The target is ferredoxin from Chromatiaceae.

Target sequence: MPKANITFDDIGKTVSVPAGTRVIEVSEQIGAGIMYGCREGDCGTCMMHVLEGRNNLTEPSVLEEKVLRENMANGQDRLACQAQILGDCRIKPA

Starting antibody Fv, numbered sequentially along each chain: VH: EVQLLESGGGLVQPGGSLRLSCAASGFDVSYNDMSWVRQAPGKGLELVSDIETDGNTYATYYSDSVKDRFTISRDDSKNTLYLQMNSLRAEDTAVYYCTVRKWTTFDYWGQGTLVTVSS VL: DIQLTQSPSSLSASVGDRVTITCRASQSVIKNGINRLHWYQQKPGKAPKLLIYRASVLQSGVPSRFSGSGSGTDFTLTISSLQPEDFATYYCQHFLSYPVTFGGGTKVEIK

Predicted starting complex, target first:
């Protein structure tokens, strides 16, 4: 199973996870600071900045993109509860 | 409020140079993809150049019509996008818009700055 | 390169008319099940404004009389009841890959 490194830049931790893992699940496991509410992609609580490797996450769905726009997200921002890790990336909470 | 204010347009002779600036406010240019789109008088829209930043990679795009003559850049400390235009030709005459790109759409546009290349 | 062909190039219509504008791509603009085709409105002397993204999703603040449909290569922008403020030129745009291209535009005029 391919693995990918995700770095939580705010806490300086890098974790190797199986490809397909959701960012919010890693954040919970390591105690990083990404908050969440619905986990369904209906709110912007889990918004994060993708500092590096934006193409190494799954693409946002139409629903995720709509929520991001409603929350005035930057172009590289994602919802941690929706984004799945496909390759090496670096993120921090919004 | 997102605002994009272009400047630096004007009348220039063929072969001359201009530097366009786009001062951004209400967002951080370093977290957004930025572009220059132009529109010749009475014509449609053409993507001139695009700039992305992603960690270990740094991607710029130039249309074939401007490649090797124009250079896109940004100054994150001034929250400003630039287009250096060299070896200008009559066909470069257009209104130049600064834009913010959200994934595949051009969401925010300035009011444009006119560049006229004429002898 | 992907070419976008809009029809008609111009039209005249009365307030209250249903207006339909088409955009045909020379190849499919779908990636990962998502149409990468968008619609813009440009009023005279103004910058373009995003109306519809991903073929059918209205941008915030866009009146509900605007709608988008289609998939793959054939797309339609519809104005269900034309208003005086809808006098403008409409452009489709794709971003499947570079180069990003725009359609040639459709000018909507008051009859």
């Amino acid at each position: 199973m391919p693995k990918a490194n995700i770095t939580f830049d705010d806490i300086g931790k890098t974790v190797s996870v199986p490809a397909g893992t959701r960012v919010i699940e890693v954040s919970e496991q390591i105690g990083a600071g990404i908050m969440y509410g619905c986990r369904e992609g209906d709110c912007g609580t889990c918004m994060m900045h993708v500092l590096e490797g934006r193409n190494n996450l799954t693409e946002p769905s139409v629903l995720e993109e709509k929520v991001l726009r409603e929350n005035m997200a930057n172009g590289q921002d994602r919802l941690a509860c929706q984004a799945q890790i496909l390759g090496d990336c670096r993120i921090k909470p919004a | 409020e997102v605002q994009l204010l272009e400047s630096g347009g004007g009348l220039v002779q063929p072969g001359g140079s201009l530097r366009l600036s786009c001062a951004a406010s209400g967002f951080d240019v370093s977290y957004n993809d930025m572009s220059w789109v132009r529109q010749a008088p009475g014509k449609g829209l053409e993507l001139v150049s695009d700039i992305e930043t992603d960690g270990n990679t740094y991607a710029t795009y130039y249309s074939d019509s401007v490649k090797d003559r124009f250079t896109i850049s940004r100054d994150d400390s001034k929250n400003t996008l630039y287009l250096q235009m060299n070896s200008l030709r009559a066909e470069d005459t257009a209104v130049y818009y600064c834009t913010v790109r959200k994934w595949t759409t051009f969401d925010y546009w300035g009011q444009g700055t006119l560049v006229t290349v004429s002898s | 390169d992907i070419q976008l062909t809009q029809s008609p190039s111009s039209l005249s219509a009365s307030v209250g008319d249903r207006v339909t504008i088409t955009c045909r791509a020379s190849q499919s603009v779908i990636k990962n099940g998502i149409n990468r085709l968008h619609w813009y409105q440009q009023k005279p002397g103004k910058a373009p404004k995003l109306l519809i993204y991903r073929a059918s999703v209205l941008q915030s603040g866009v009146p509900s009389r605007f709608s988008g449909s289609g998939s793959g290569t054939d797309f339609t922008l519809t104005i269900s009841s034309l208003q005086p403020e809808d006098f403008a030129t409409y452009y489709c745009q794709h971003f499947l890959s570079y180069p990003v291209t725009f359609g040639g535009g459709t000018k909507v005029e008051i009859k």

Binding has not been measured; every structure and outcome here is a computed prediction.

The first trial changes heavy Y to H at position 108 and light Y to Q at position 53. Heavy Y108 grazes target M72, while light Y53, a framework residue, rests against target E65 and R69. Is this a better binder, a worse binder, or equivalent?

Prediction: A far worse binder, with no reliable placement on the target. Losing the light-chain ring may remove support for the target's helix, though neither change is tested alone. The starting design remains the parent sequence, the best so far.

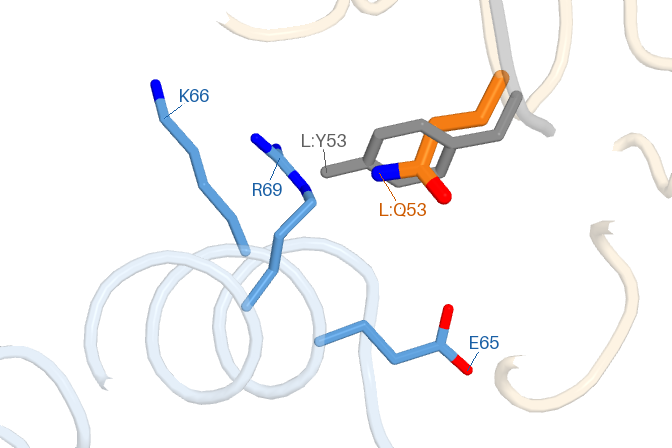
Light Y to Q at position 53, with the old side chain gray, the new one orange, and target E65, K66 and R69 blue. In every panel, a dashed line is a polar contact in that particular model; the text follows the consensus of the predictions, so the two can differ.

Next come heavy Y to K at position 31 and heavy R to G at position 101. Heavy Y31 touches target N74 and hydrogen-bonds to target G75 and K92; heavy R101 sits near the like-charged target R54. Is the pair positive, negative, or null for affinity?

Prediction: Strongly negative, most likely. No trustworthy complex emerges, so any relief of charge repulsion seems outweighed. The parent sequence stays.

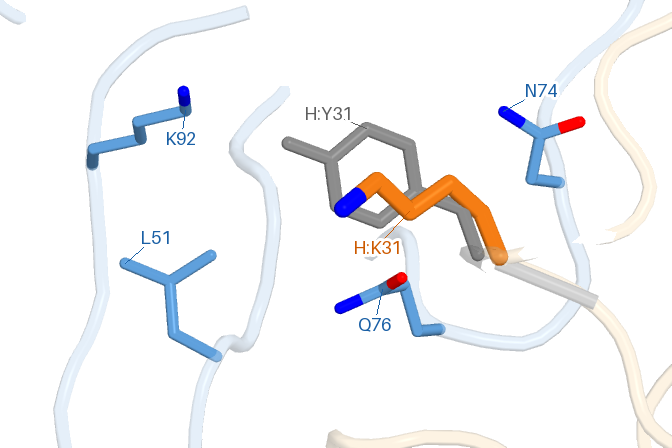
Heavy Y to K at position 31, beside target L51, N74, Q76 and K92.

Heavy N32 hydrogen-bonds to target N74 and the G75 backbone, and light Y53 lies against target E65 and R69. How would heavy N to R at position 32, with light Y to L at position 53, alter engagement?

Prediction: It weakens engagement greatly, leaving the binding geometry uncertain. Arginine may be too long to reproduce asparagine's close hydrogen bonds, and the tyrosine ring is also gone. Neither change is kept.

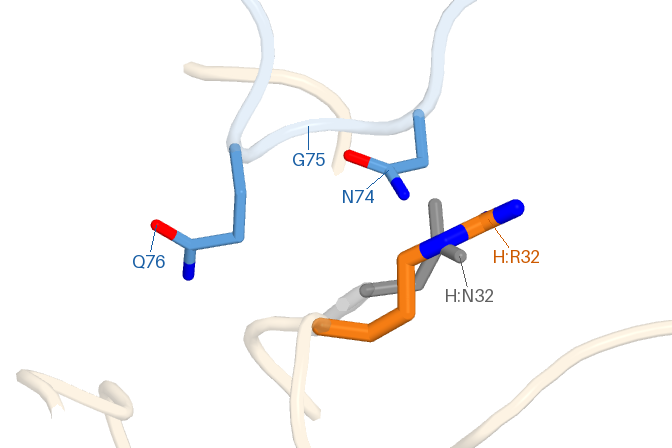
Heavy N to R at position 32, near target N74, G75 and Q76.

Now take heavy Y to G at position 31 and light L to F at position 37. Heavy Y31 contacts target N74, G75 and K92; light L37 has no lasting contact. Is this variant an upgrade or a downgrade?

Prediction: An upgrade, and the new parent sequence. Heavy G31 forms backbone-to-backbone hydrogen bonds with target G75 and Q76, perhaps because glycine lets CDR-H1 settle closer. Light F37 makes no consistent contact, but could help indirectly.

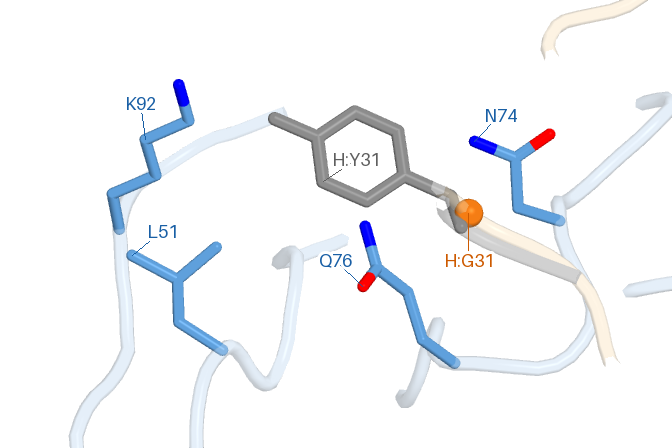
Heavy Y to G at position 31, with target L51, N74, Q76 and K92.

Light N32 now only brushes target E59, while light Y53 still meets target E65 and R69. True or false: light N to Y at position 32, with light Y to N at position 53, would boost affinity?

Prediction: False; expected affinity falls sharply, and no dependable binding mode appears. A small amide probably cannot replace the broad ring at light 53. Both changes are dropped.

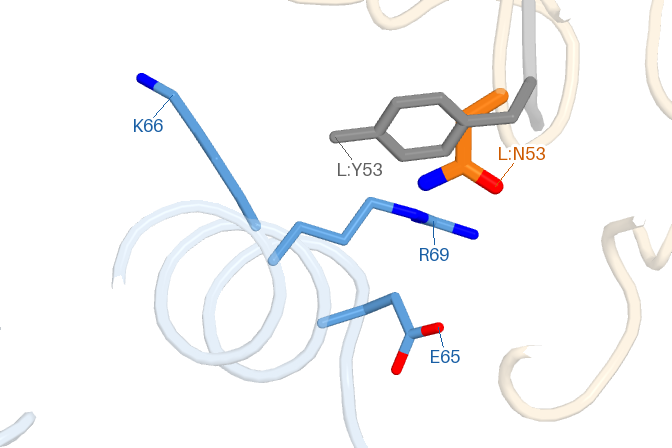
Light Y to N at position 53, facing target E65, K66 and R69.

Consider heavy T to L at position 53 and heavy K to L at position 102. The threonine skims target R54, and the lysine hydrogen-bonds to the backbone of target A73. Better binder, worse binder, or equivalent?

Prediction: A worse binder, so the parent sequence stands. Heavy L53 grazes target R54 and Q76, and heavy L102 leans on target N74. Hydrogen bonds from heavy G31 to target G75 and heavy D54 to target R54 disappear. Nonpolar side chains seem a poor match for this polar loop surface.

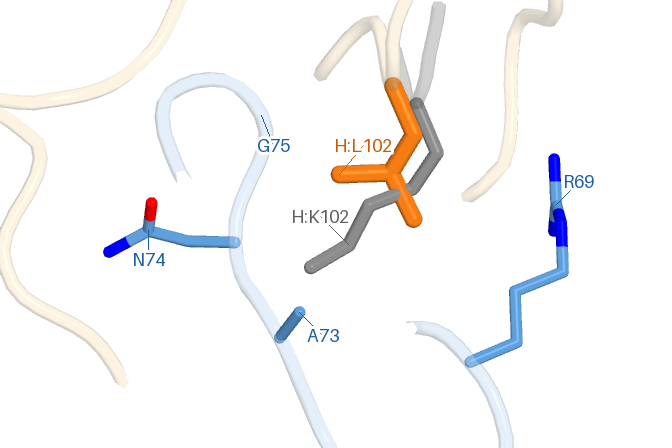
Heavy K to L at position 102, among target R69, A73, N74 and G75.

Heavy Y108 lightly touches target M72, and light Y53 covers target E65 and R69. Would you rate heavy Y to F at position 108, with light Y to L at position 53, as positive, negative, or null for affinity?

Prediction: Negative, most likely, and not carried forward. Heavy F108 has no stable contact, and light L53 reaches only target R69. Heavy K102 gains a backbone hydrogen bond to that arginine, but light R54 also comes near it. Reduced packing and charge repulsion may outweigh the gain.

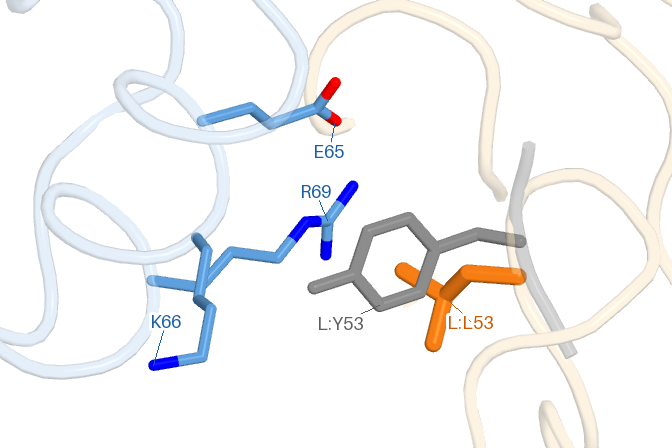
Light Y to L at position 53, alongside target E65, K66 and R69.

This trial makes heavy G to D at position 31 and heavy T to W at position 105. The glycine pairs with the backbone of target G75 and Q76; the threonine hydrogen-bonds to target R69. For binding, an upgrade or a downgrade?

Prediction: A large downgrade, without a credible docked arrangement. Aspartate may disturb the backbone pairing, or tryptophan may crowd target R69. The parent sequence is unchanged.

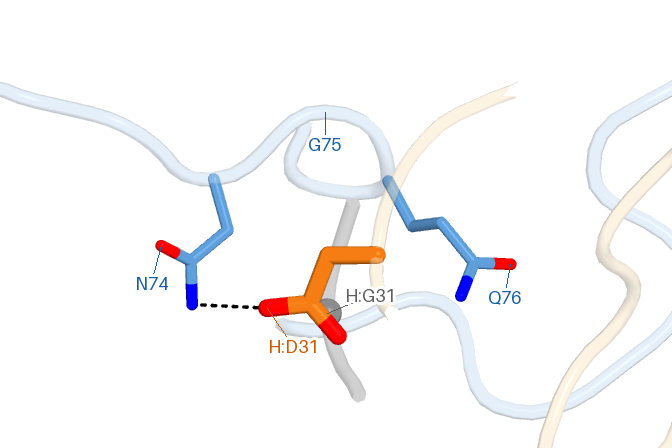
Heavy G to D at position 31, next to target N74, G75 and Q76.

Heavy W103 rests on target P60; light R54 touches target V62 and forms a salt bridge with target E65. True or false: heavy W to L at position 103, with light R to I at position 54, would raise affinity?

Prediction: True, modelled affinity goes up, and both changes join the parent sequence. Heavy L103 keeps the P60 contact, and light I54 lies against target V62 and E65. Light Y53 leaves target E65, but light R36 bridges to it, light V57 meets target K66, and the heavy K102 backbone bonds to target R69. Smaller hydrophobic side chains may let the helix seat better.

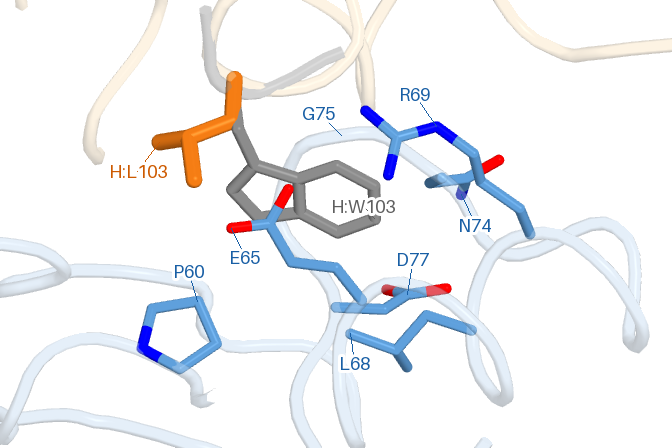
Heavy W to L at position 103, with target residues including P60, E65, L68 and G75.

Try heavy V to I at position 29 and light I to K at position 34. The valine has no persistent target contact, while the isoleucine sits against target S61 and V62. Is the binder better, worse, or equivalent?

Prediction: Better, and this becomes the parent sequence. Light K34 retains contact with target V62, hydrogen-bonds to the P60 backbone and forms a salt bridge with E65. Lysine plausibly suits this spot by offering both a hydrocarbon stem and a charged tip, though heavy I29, still without a regular contact, may contribute.

Elsewhere, heavy E52, T53 and K102 gain contacts with target R54, Q76 and G75, respectively. Heavy L103 leaves target P60, and the salt bridges from light K31 to target E59 and light R36 to target E65 lapse.

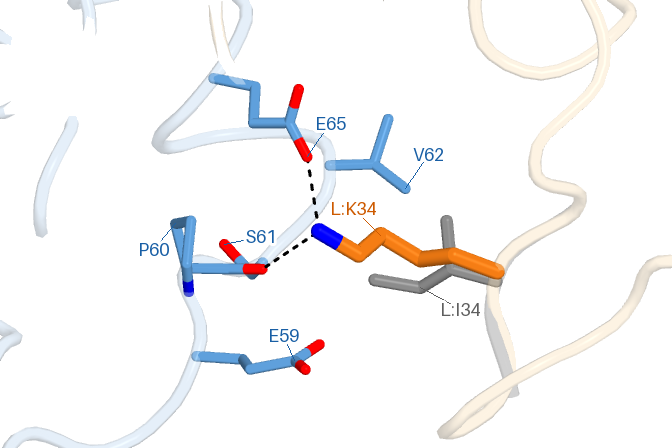
Light I to K at position 34, beside target E59, P60, S61, V62 and E65.

Heavy G55 shares a backbone hydrogen bond with target L51, and light K31 just reaches target E59. Is heavy G to N at position 55, with light K to F at position 31, positive, negative, or null for affinity?

Prediction: Negative, most likely, so neither is retained. Light F31 presses against target E59, but heavy N55 only brushes target L51 and E52. Hydrogen bonds from heavy T53 to target Q76 and light N32 to target E59 also go. CDR-H2 may need glycine's flexibility, and a phenyl ring is a poor partner for a carboxylate.

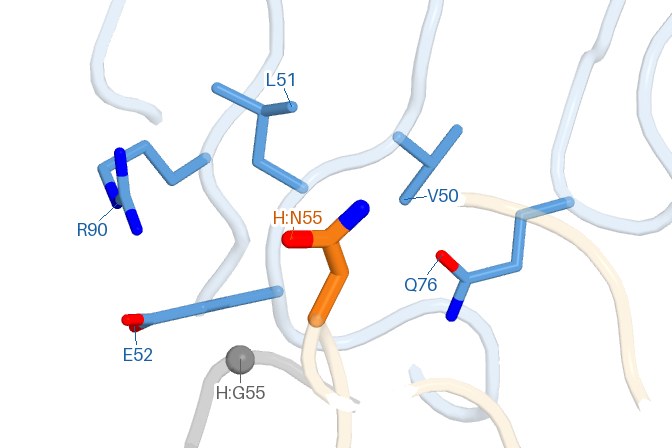
Heavy G to N at position 55, near target V50, L51, E52, Q76 and R90.

Heavy E52 forms a salt bridge with target R54, and heavy K102 contacts target R69, A73 and G75. How would heavy E to Q at position 52, with heavy K to D at position 102, affect engagement?

Prediction: It weakens engagement severely, with no convincing fit. Glutamine lacks the charge for the bridge, and aspartate's side chain cannot donate lysine's hydrogen bond; either loss could matter. The parent sequence holds.

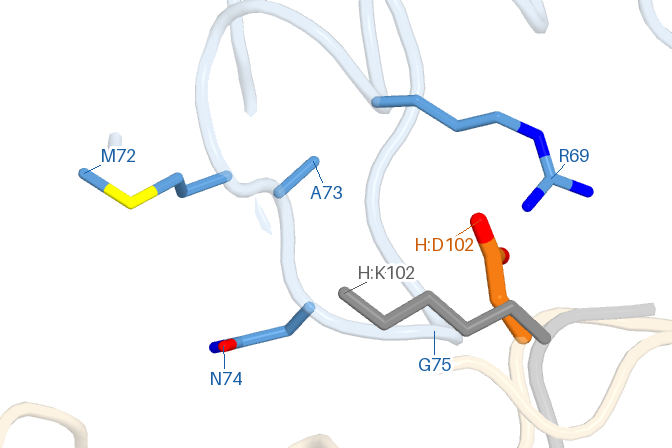
Heavy K to D at position 102, with target R69, M72, A73, N74 and G75.

Take heavy N to K at position 32 and heavy L to P at position 103. The asparagine bonds to target N74 and G75, and the leucine now lies against target E65. Is the variant an upgrade or a downgrade?

Prediction: A steep downgrade, and it is discarded. Its placement is uncertain, but lysine may break the short-range hydrogen bonds while proline distorts CDR-H3.

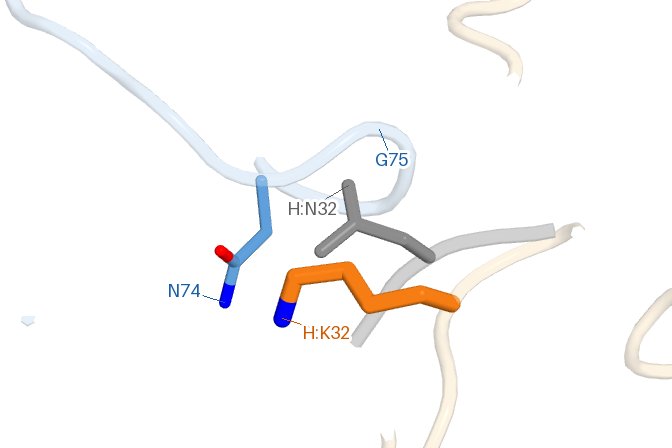
Heavy N to K at position 32, overlaid on the parent's pose with target N74 and G75.

Heavy L103 meets target E65, and heavy T105 hydrogen-bonds to target R69. True or false: heavy L to F at position 103, with heavy T to H at position 105, would boost affinity?

Prediction: False; computed affinity drops greatly, no reliable complex forms, and the parent sequence stays. Since tryptophan fits heavy 103 in earlier designs, bulk alone is a doubtful explanation, and losing the threonine may matter.

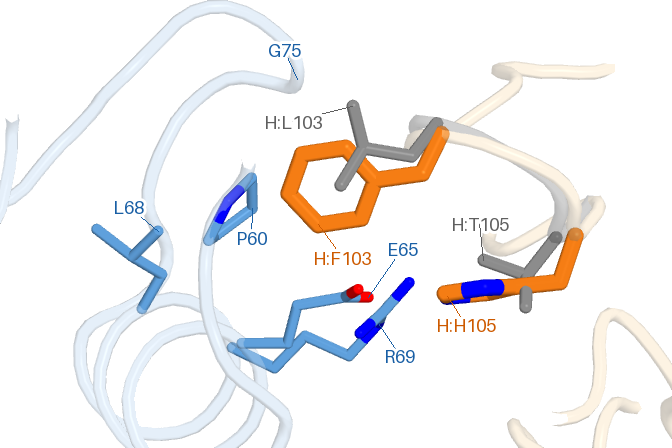
Heavy L to F at position 103 and T to H at position 105, overlaid on the parent's pose with target P60, E65, L68, R69 and G75.

Evaluate heavy L to Q at position 103 with light Q to H at position 59. The leucine rests against target E65, and the light-chain glutamine grazes target R69. Better binder, worse binder, or equivalent?

Prediction: A far worse binder, and not kept. Heavy Q103 still meets target E65, light H59 has no lasting contact, and light K31 regains its bridge to target E59. However, heavy T53, D54 and K102 lose contacts with target Q76, R54 and G75, respectively. A polar residue at heavy 103 may unsettle these loops, though the contacts only partly explain so large a fall.

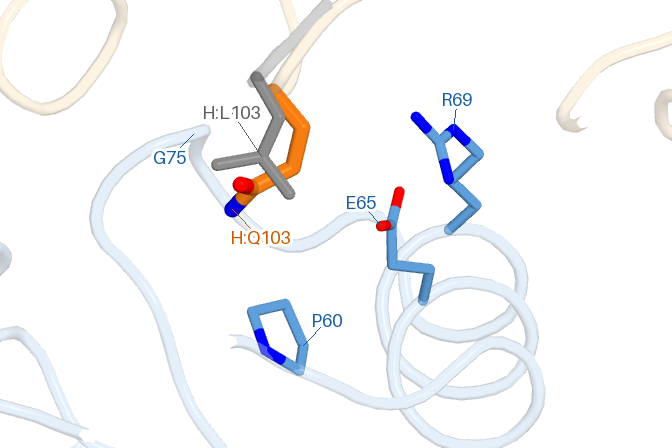
Heavy L to Q at position 103, facing target P60, E65, R69 and G75.

The best design overall carries heavy I29, G31 and L103 with light K34, F37 and I54. It is predicted to bind far better than the start, with a confidently modelled interface.

Final sequence: VH: EVQLLESGGGLVQPGGSLRLSCAASGFDISGNDMSWVRQAPGKGLELVSDIETDGNTYATYYSDSVKDRFTISRDDSKNTLYLQMNSLRAEDTAVYYCTVRKLTTFDYWGQGTLVTVSS VL: DIQLTQSPSSLSASVGDRVTITCRASQSVIKNGKNRFHWYQQKPGKAPKLLIYIASVLQSGVPSRFSGSGSGTDFTLTISSLQPEDFATYYCQHFLSYPVTFGGGTKVEIK

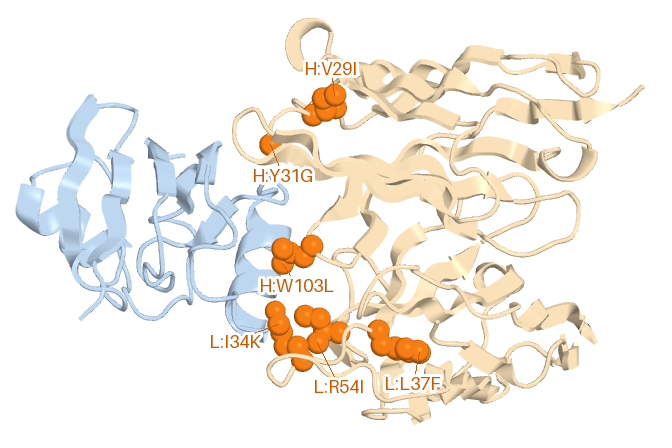
The final complex, with the target pale blue, the binder pale orange, and side chains that differ from the start as orange spheres.

What does this target want from a binder? Along its loops, the predictions favor close polar contacts: glycines at heavy 31 and 55 for backbone pairing, asparagine at heavy 32 for target N74 and G75, and lysine at heavy 102 for the target A73 backbone. Acidic heavy D33 and E52 pair with target R54, while heavy D54 bonds to its backbone.

Along the helix, they favor aliphatic side chains at heavy 103 and light 54 and 57, against target V62, E65 and K66. Basic light K34 and R36 meet target E65 and E59, respectively, and target R69 is held by the ring of light Y53, the small polar heavy T105 and the acidic heavy D107.

The predictions disfavor replacing light Y53 or heavy K102, charges at heavy 31, long basic residues at heavy 32, rings at heavy 105, and proline or glutamine at heavy 103. Because every trial pairs two changes, each of these single-position preferences remains an inference.